Designing a minibinder for a PIN domain protein

The target, a putative nucleic acid-binding protein containing a PIN domain: MLVLDSSIYASIIVKDEFYEACKELVRQRSATLDLSFAESANVIWKQIYQLKRIPSEEADMRAEMLVKLIKYSKIYISSDFLPDATAIAVKYGITVYDSLFITLAKTLDLKFATTDEKLRKMLGKRELKKIFF

The starting binder, 91 residues long: MFDLDKKLSKKEKKEVLELGELYSDIFVESLEDIKNDPSDEKARDFLERMEKVRKEDPDVFEYAVFGSKNKEKIKKLFGEVIEKLKKKRNN

Here is the predicted structure of the unmutated complex.
């Protein structure tokens, strides 16, 4: 079972360069945070508004597909992890958003998957190396 | 055969097809995992997740199981998983 961040679901729905890899990850049992709904939807907005890669008339359909896809995973409540995640965010100099997914993975003793190669490289050299899938 | 054309709009049909193909891949992987490492717990978990899709998105579920690229593979895997679970129980 894997913890998936928002980037995994977003890549599948917008079919970016990580589409096939992320599709493979979602085929397994997965856990995520309720935060994934909003964060992944913001990626759809960027794809339409900033990148113009997706027709704007598909925005509601893509968001609905995103909701359905995320609900296939086991969903945890971000506020339950926030105190520990804030400490981790400060310790490693990362966003609280990223730290929430990392904290979930540590709490569940699960691997964490993300398309964020910069985050993976930054933390892979430190005591969080073993958490990454 | 498989019918998506009832009251669904063009956009709704596109959603059913895309999401249904995705779920068909998920169902194949889940069934292959149970076939290769049989467990009543895995089978119950998969059935619960599959039933959630069926209840919440019946058109998507029906396409995934009966209309997708994986429809014949899913049918075969269900039979194989049932046989694997029976053999485990008899040991």

The site is mostly helical. It combines nonpolar target residues, including Ile12, Val26, Met61, Met65, Leu69 and Tyr72, with charged ones such as Lys23, Arg27, Asp60 and Lys68. The binder lays its first helix across this surface, with its second helix alongside. All structures and outcomes here are computed predictions, and none is a laboratory measurement. Each step makes one or two replacements in the best design so far and is compared with it.

What happens when binder Leu22 is changed to His? The modelled interface deteriorates sharply. Leu22, on the first helix, nestles against target Ile12, Lys23 and Leu69, whereas the variant has no reliable predicted placement. A polar ring probably suits this greasy patch poorly, and the starting design stays.

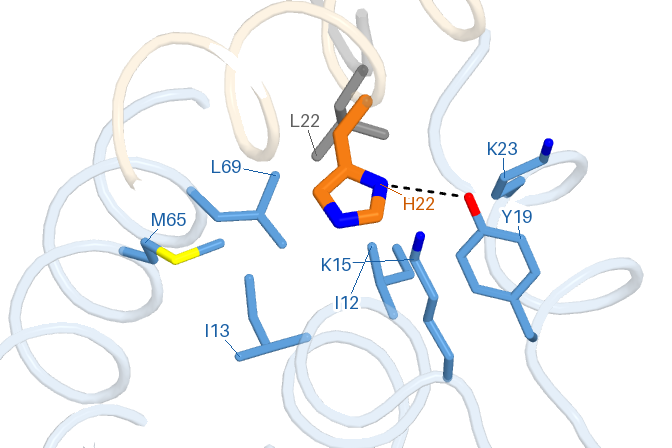
Leu22 to His near target Ile12, Lys23 and Leu69, with the old side chain gray, the new one orange and target residues blue. Only one of the repeated predictions is pictured each time, with dashes for its possible hydrogen bonds; some don't hold up in repeat predictions, and the text doesn't count them.

What about the neighboring position, with Tyr23 to Phe? The modelled interface improves. Tyr23 rests on target Tyr72 and hydrogen bonds to the backbone of target Lys68. Phe gives up that bond, keeps Tyr72 and also meets target Leu69, which suggests that nonpolar contact is worth more here than the hydroxyl. Phe23 is carried forward.

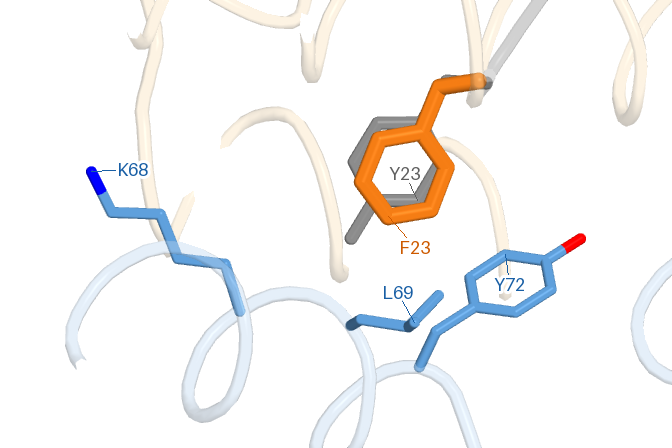
Tyr23 to Phe, with target Lys68, Leu69 and Tyr72.

How does Ile26 to Tyr fare, one helical turn further along? It brings a large deterioration in the modelled interface. Ile26 fits against target Val26, Arg27 and Tyr72. The variant cannot be placed with confidence, so crowding by the larger ring is only a plausible explanation. Ile26 stays.

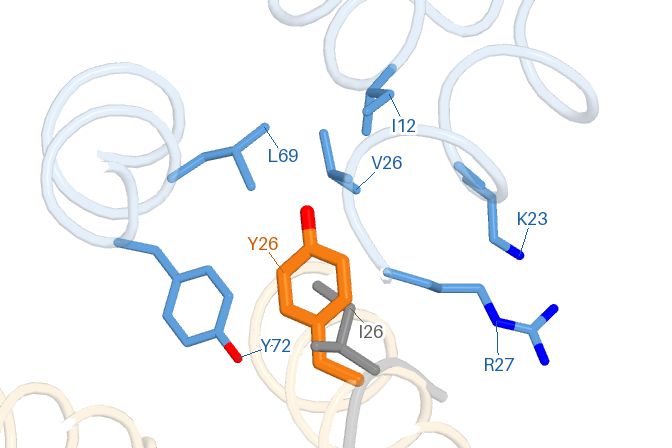
Ile26 to Tyr, laid onto the earlier design's pose, with target Val26, Arg27 and Tyr72.

What follows from Phe23 to Gly together with Glu56 to Val? The modelled interface deteriorates badly. Phe23 covers target Leu69 and Tyr72, while Gly only grazes Tyr72. On the second helix, Val56 touches target Val67, Lys68 and Lys71 but lacks the salt bridge that Glu made to Lys71. The binder shifts and loses its salt bridges to target Asp60 and Glu58. Removing the ring could leave a gap, but the two effects cannot be separated, and neither replacement is kept.

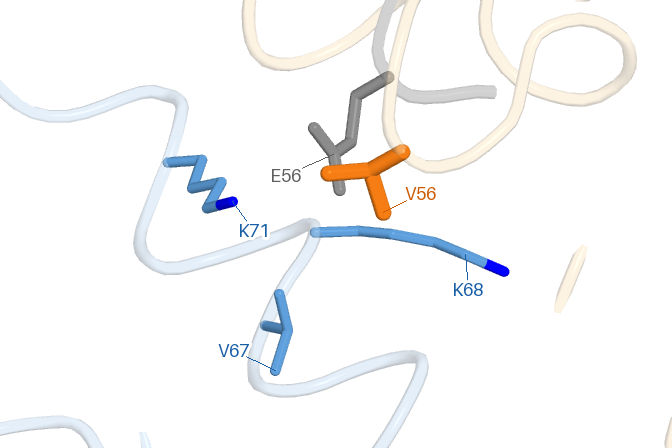
Glu56 to Val, with target Val67, Lys68 and Lys71.

What does Glu29 to Leu do, late in the first helix? This step improves the modelled interface. Glu29 forms a salt bridge with target Arg27 but also lies near the negative charge of target Glu24. Leu lies against target Lys23, Glu24 and Arg27, whose side chains have hydrocarbon stems. That packing, with relief from repulsion, apparently outweighs the lost bridge. Leu29 joins the best design so far.

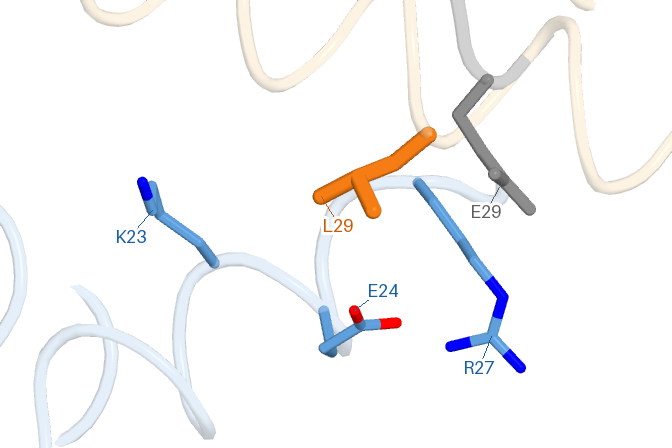
Glu29 to Leu, with target Lys23, Glu24 and Arg27.

How does the other end of that helix respond to Lys11 to Arg? The modelled interface is essentially unchanged. Both residues pair with target Asp60 and touch target Met61. Arg loses a hydrogen bond to the backbone of target Glu57 and adds a salt bridge to target Glu64, seemingly an even trade. Lys11 stays.

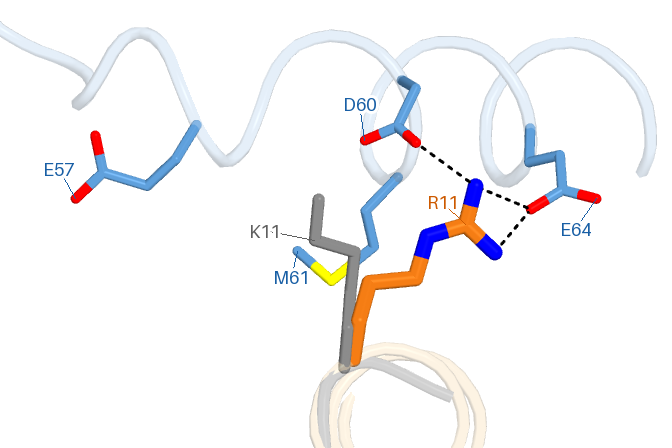
Lys11 to Arg, with target Glu57, Asp60, Met61 and Glu64.

And if Lys11 to Arg is combined with Glu18 to Asn? The modelled interface holds about level. Of Lys11's partners, Arg retains just target Asp60. At position 18, also on the first helix, a salt bridge to target Arg62 gives way to contact with target Met65. That bridge appears dispensable, but the pair is not adopted.

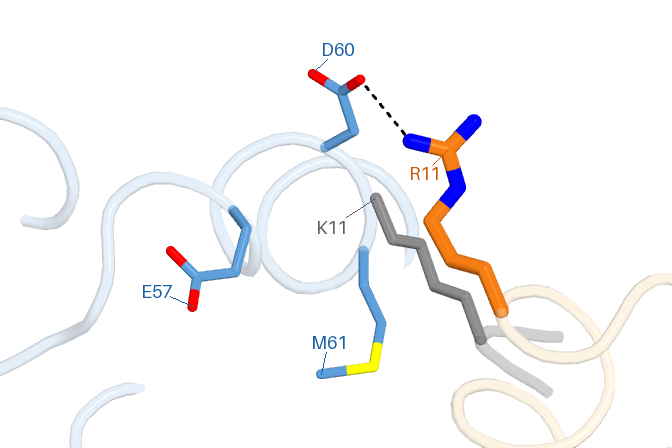
Lys11 to Arg, with target Glu57, Asp60 and Met61.

What comes of Lys11 to Glu with Leu19 to Phe? The modelled interface deteriorates. Glu11 holds none of Lys11's contacts, as might be expected of an acid near target Asp60. Phe19 keeps Leu's contacts with target Met65 and Lys68 and reaches target Leu69, but binder Leu22 loses Leu69 and binder Ile26 loses target Tyr72. Charge reversal, added bulk or both could be responsible, and both replacements are dropped.

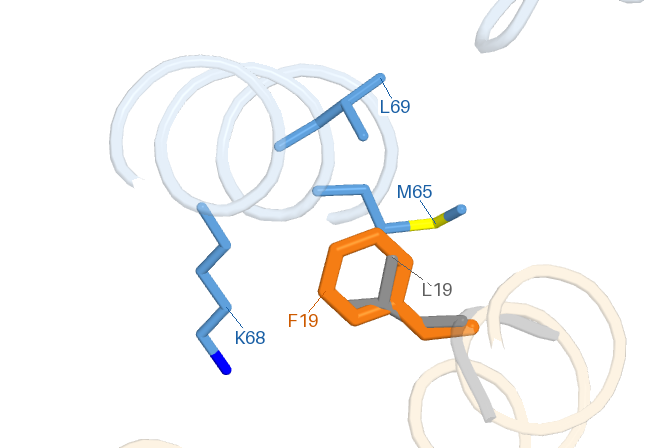
Leu19 to Phe, with target Met65, Lys68 and Leu69.

What is the effect of Phe27 to Gln, on the first helix? The modelled interface deteriorates here. Phe27 only brushes target Tyr72, and Gln has no lasting contact with the target. So small a difference hardly explains the result, although the ring may help support the binder's own fold. Phe27 is retained.

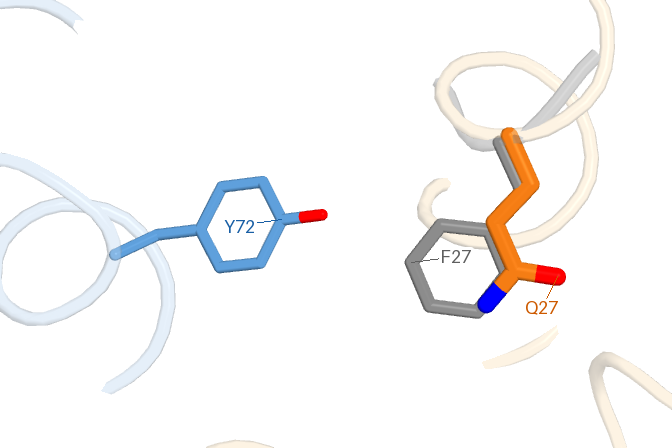
Phe27 to Gln, with target Tyr72.

How does the design take Ile26 to Ala? Its modelled interface deteriorates steeply. Ile26 touches target Val26 and Tyr72, while Ala touches Arg27 and Tyr72 and no longer reaches Val26. Binder Leu22 also loses target Ile12. Taken with the Tyr variant, this suggests a space that a methyl group underfills and a large ring overfills. Ala is set aside.

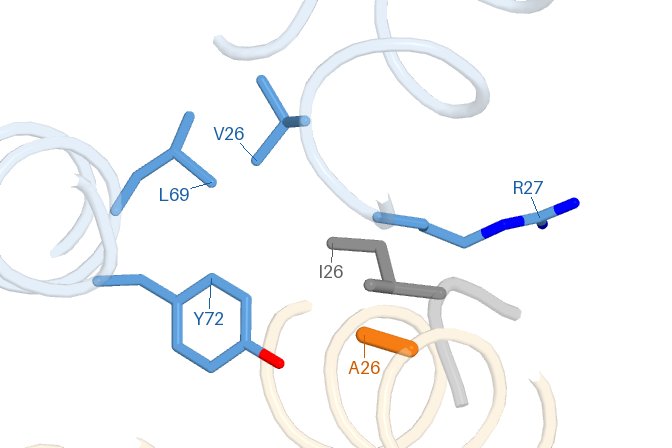
Ile26 to Ala, with target Val26, Arg27, Leu69 and Tyr72.

What happens on the second helix with Phe46 to Trp and Arg49 to His? The pair makes the modelled interface deteriorate. Neither residue at position 46 steadily touches the target. Arg49 hydrogen bonds to target Tyr72 and the backbone of target Arg27, and lies along target Gln28 and Arg29. The shorter His makes only glancing contact, and the binder moves. Lost reach is a likely cause, though Trp could also disturb the fold, and neither is kept.

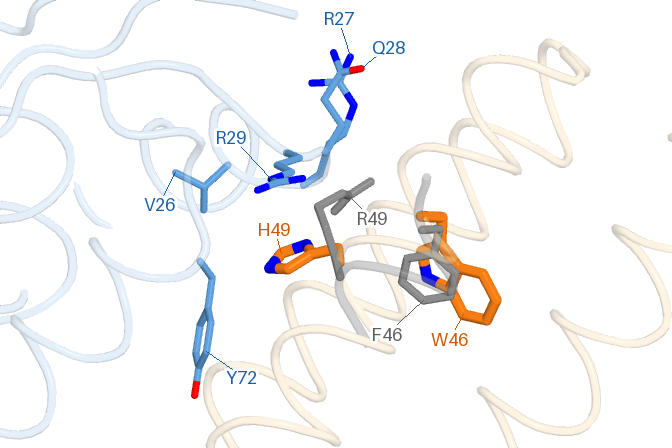
Arg49 to His and Phe46 to Trp, with target Arg27, Gln28, Arg29 and Tyr72.

What does Glu18 to Met bring? There is no appreciable change in the modelled interface. The salt bridge to target Arg62 is exchanged for nonpolar contact with target Met61 and Met65, while binder Lys11 loses its hold on target Glu57 and Met61. As with Asn, the position seems tolerant. Glu18 stays.

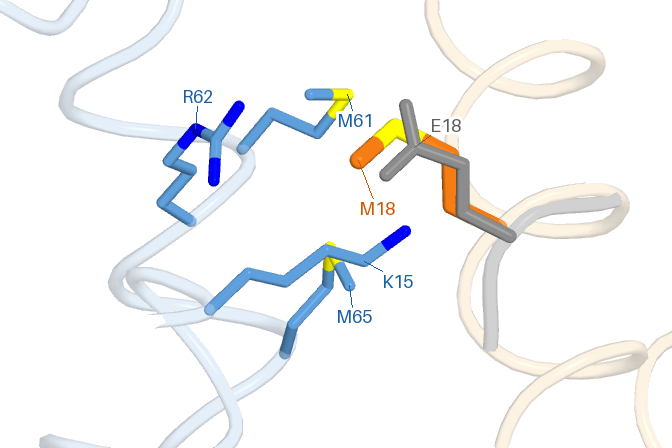
Glu18 to Met, with target Met61, Arg62 and Met65.

What about Arg89 to Ile, on the binder's fourth helix? The modelled interface stays much the same. Neither side chain makes steady contact with the target, so there is probably little to gain or lose. Arg89 remains.

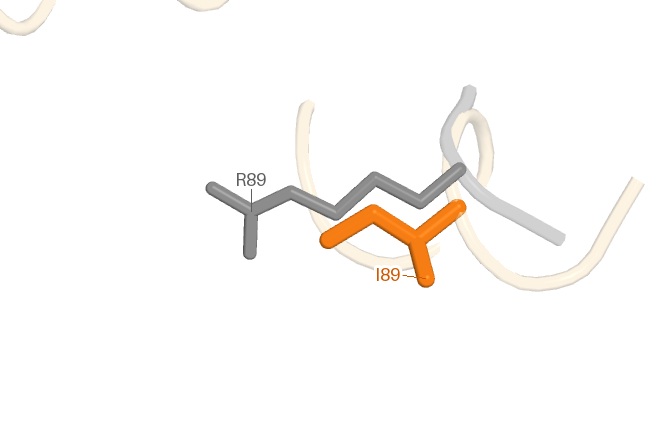
Arg89 to Ile, with no target residue close enough to be drawn.

How does Leu29 to Tyr turn out? It leads to a deterioration of the modelled interface. Tyr keeps target Arg27 and reaches target Gln28, but leaves target Lys23 and Glu24. Binder Arg49 also loses its hydrogen bond to the backbone of Arg27. The ring seems to fit these stems less well than Leu, which stays.

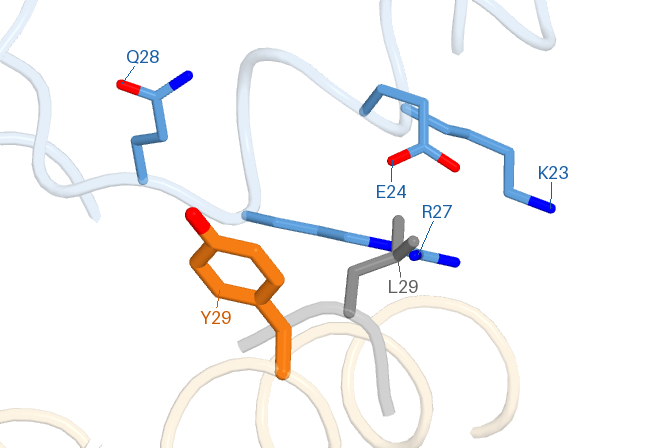
Leu29 to Tyr, with target Lys23, Glu24, Arg27 and Gln28.

What results from Ile26 to Leu together with Asp40 to Ile? The modelled interface improves with this pair. Where Ile26 touches target Val26 and Tyr72, Leu touches target Lys23, Arg27 and Tyr72, and binder Phe27 now settles against Tyr72 too. Position 40, on the second helix, has no steady target contact before or after. Leu may fit better by offering the same volume with different branching, but neither replacement is tested alone. Both are carried forward.

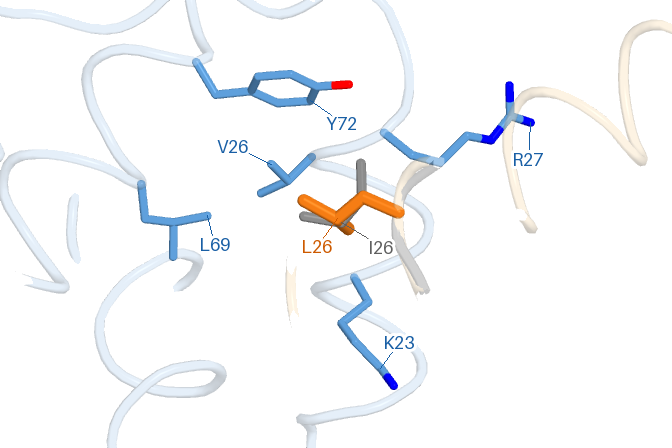
Ile26 to Leu, with target Lys23, Val26, Arg27 and Tyr72.

What happens with Glu15 to Gln, on the first helix? The modelled interface deteriorates. Both side chains touch target Met61 and Met65. Gln avoids the like charge of target Glu64 and rests against it, but gives up the salt bridge to target Lys68. The attraction evidently counts for more than the repulsion, and Glu15 is kept.

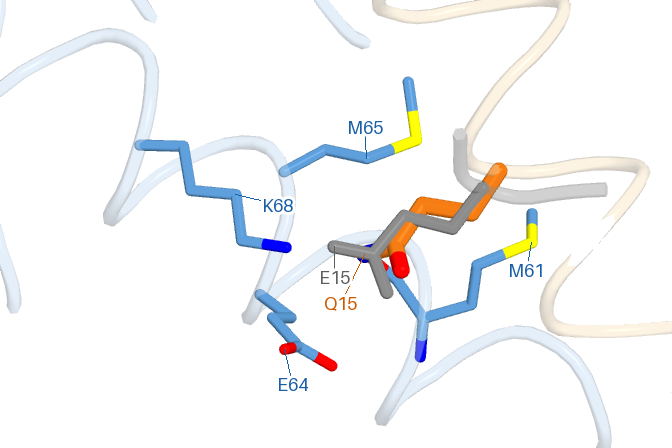
Glu15 to Gln, with target Met61, Glu64, Met65 and Lys68.

What does Leu29 to Ser do? Under this replacement the modelled interface deteriorates. Leu now spans target Lys23 and Arg27, whereas Ser reaches only Arg27. Ser is uncharged too, so removing the original Glu's charge is probably not Leu's whole advantage. Leu29 stays, and it alone of the residues tried here touches Lys23.

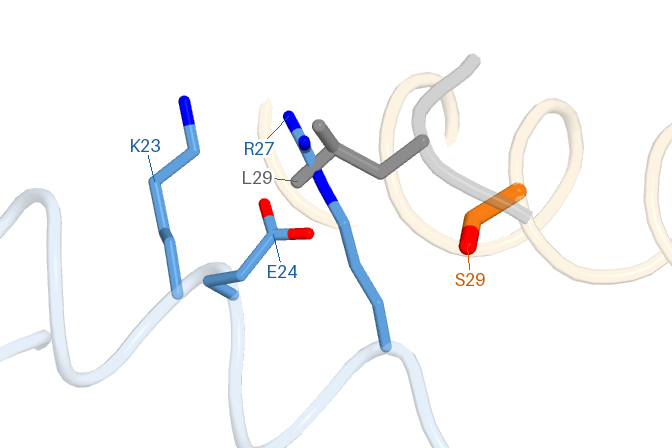
Leu29 to Ser, with target Lys23, Glu24 and Arg27.

How does Asp45 to Tyr fare, on the second helix? The modelled interface shows no real change. Tyr keeps Asp's contact with target Arg29 and adds target Gln28, but binder Arg49 loses its hydrogen bonds to the backbone of target Val26, Arg27 and Gln28. These effects may offset each other, and Asp45 remains.

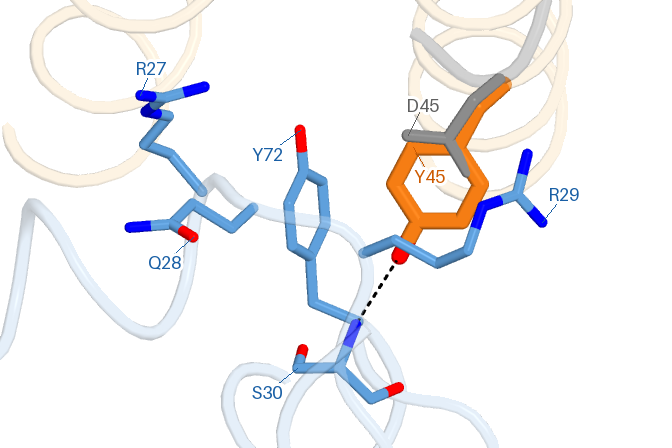
Asp45 to Tyr, with target Arg27, Gln28 and Arg29.

The best design overall carries Tyr23 to Phe, Ile26 to Leu, Glu29 to Leu and Asp40 to Ile. Its modelled interface is greatly improved over the start and is predicted with confidence.

Its sequence is: MFDLDKKLSKKEKKEVLELGELFSDLFVLSLEDIKNDPSIEKARDFLERMEKVRKEDPDVFEYAVFGSKNKEKIKKLFGEVIEKLKKKRNN

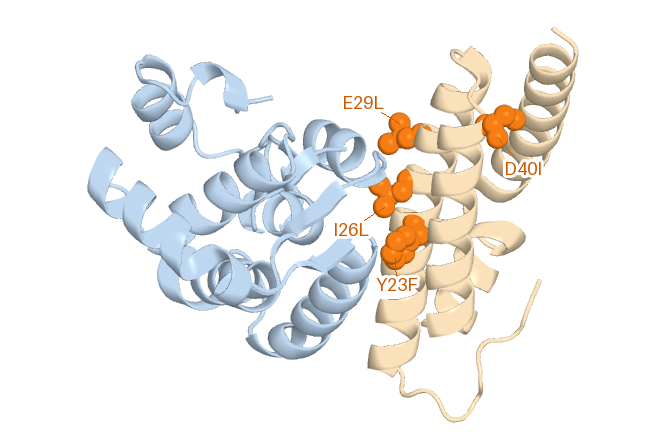
The whole final complex, with the target pale blue, the binder pale orange and side chains that differ from the start shown as orange spheres.

For this target, the predictions favor a nonpolar stripe along the binder's first helix. Leu22 sits against target Ile12 and Leu69, while Phe23, a medium-sized aliphatic residue at position 26 and Phe27 gather around target Tyr72. Leu29 extends the stripe over the stems of target Lys23 and Arg27. Fit appears to matter as much as greasiness, so avoid His at 22, Ala or Tyr at 26, Gln at 27, and Glu, Ser or Tyr at 29.

Around that stripe, the predictions favor binder Glu15 paired with target Lys68, and accept Lys or Arg at binder position 11 facing target Asp60. They also support keeping the long Arg49 against the target backbone from Val26 to Gln28. The cautions against Glu at 11, Phe at 19, Gly at 23 and His at 49 are less certain, since each comes from a paired replacement. Binder positions 18, 45 and 89 tolerate the alternatives tried, with no predicted gain.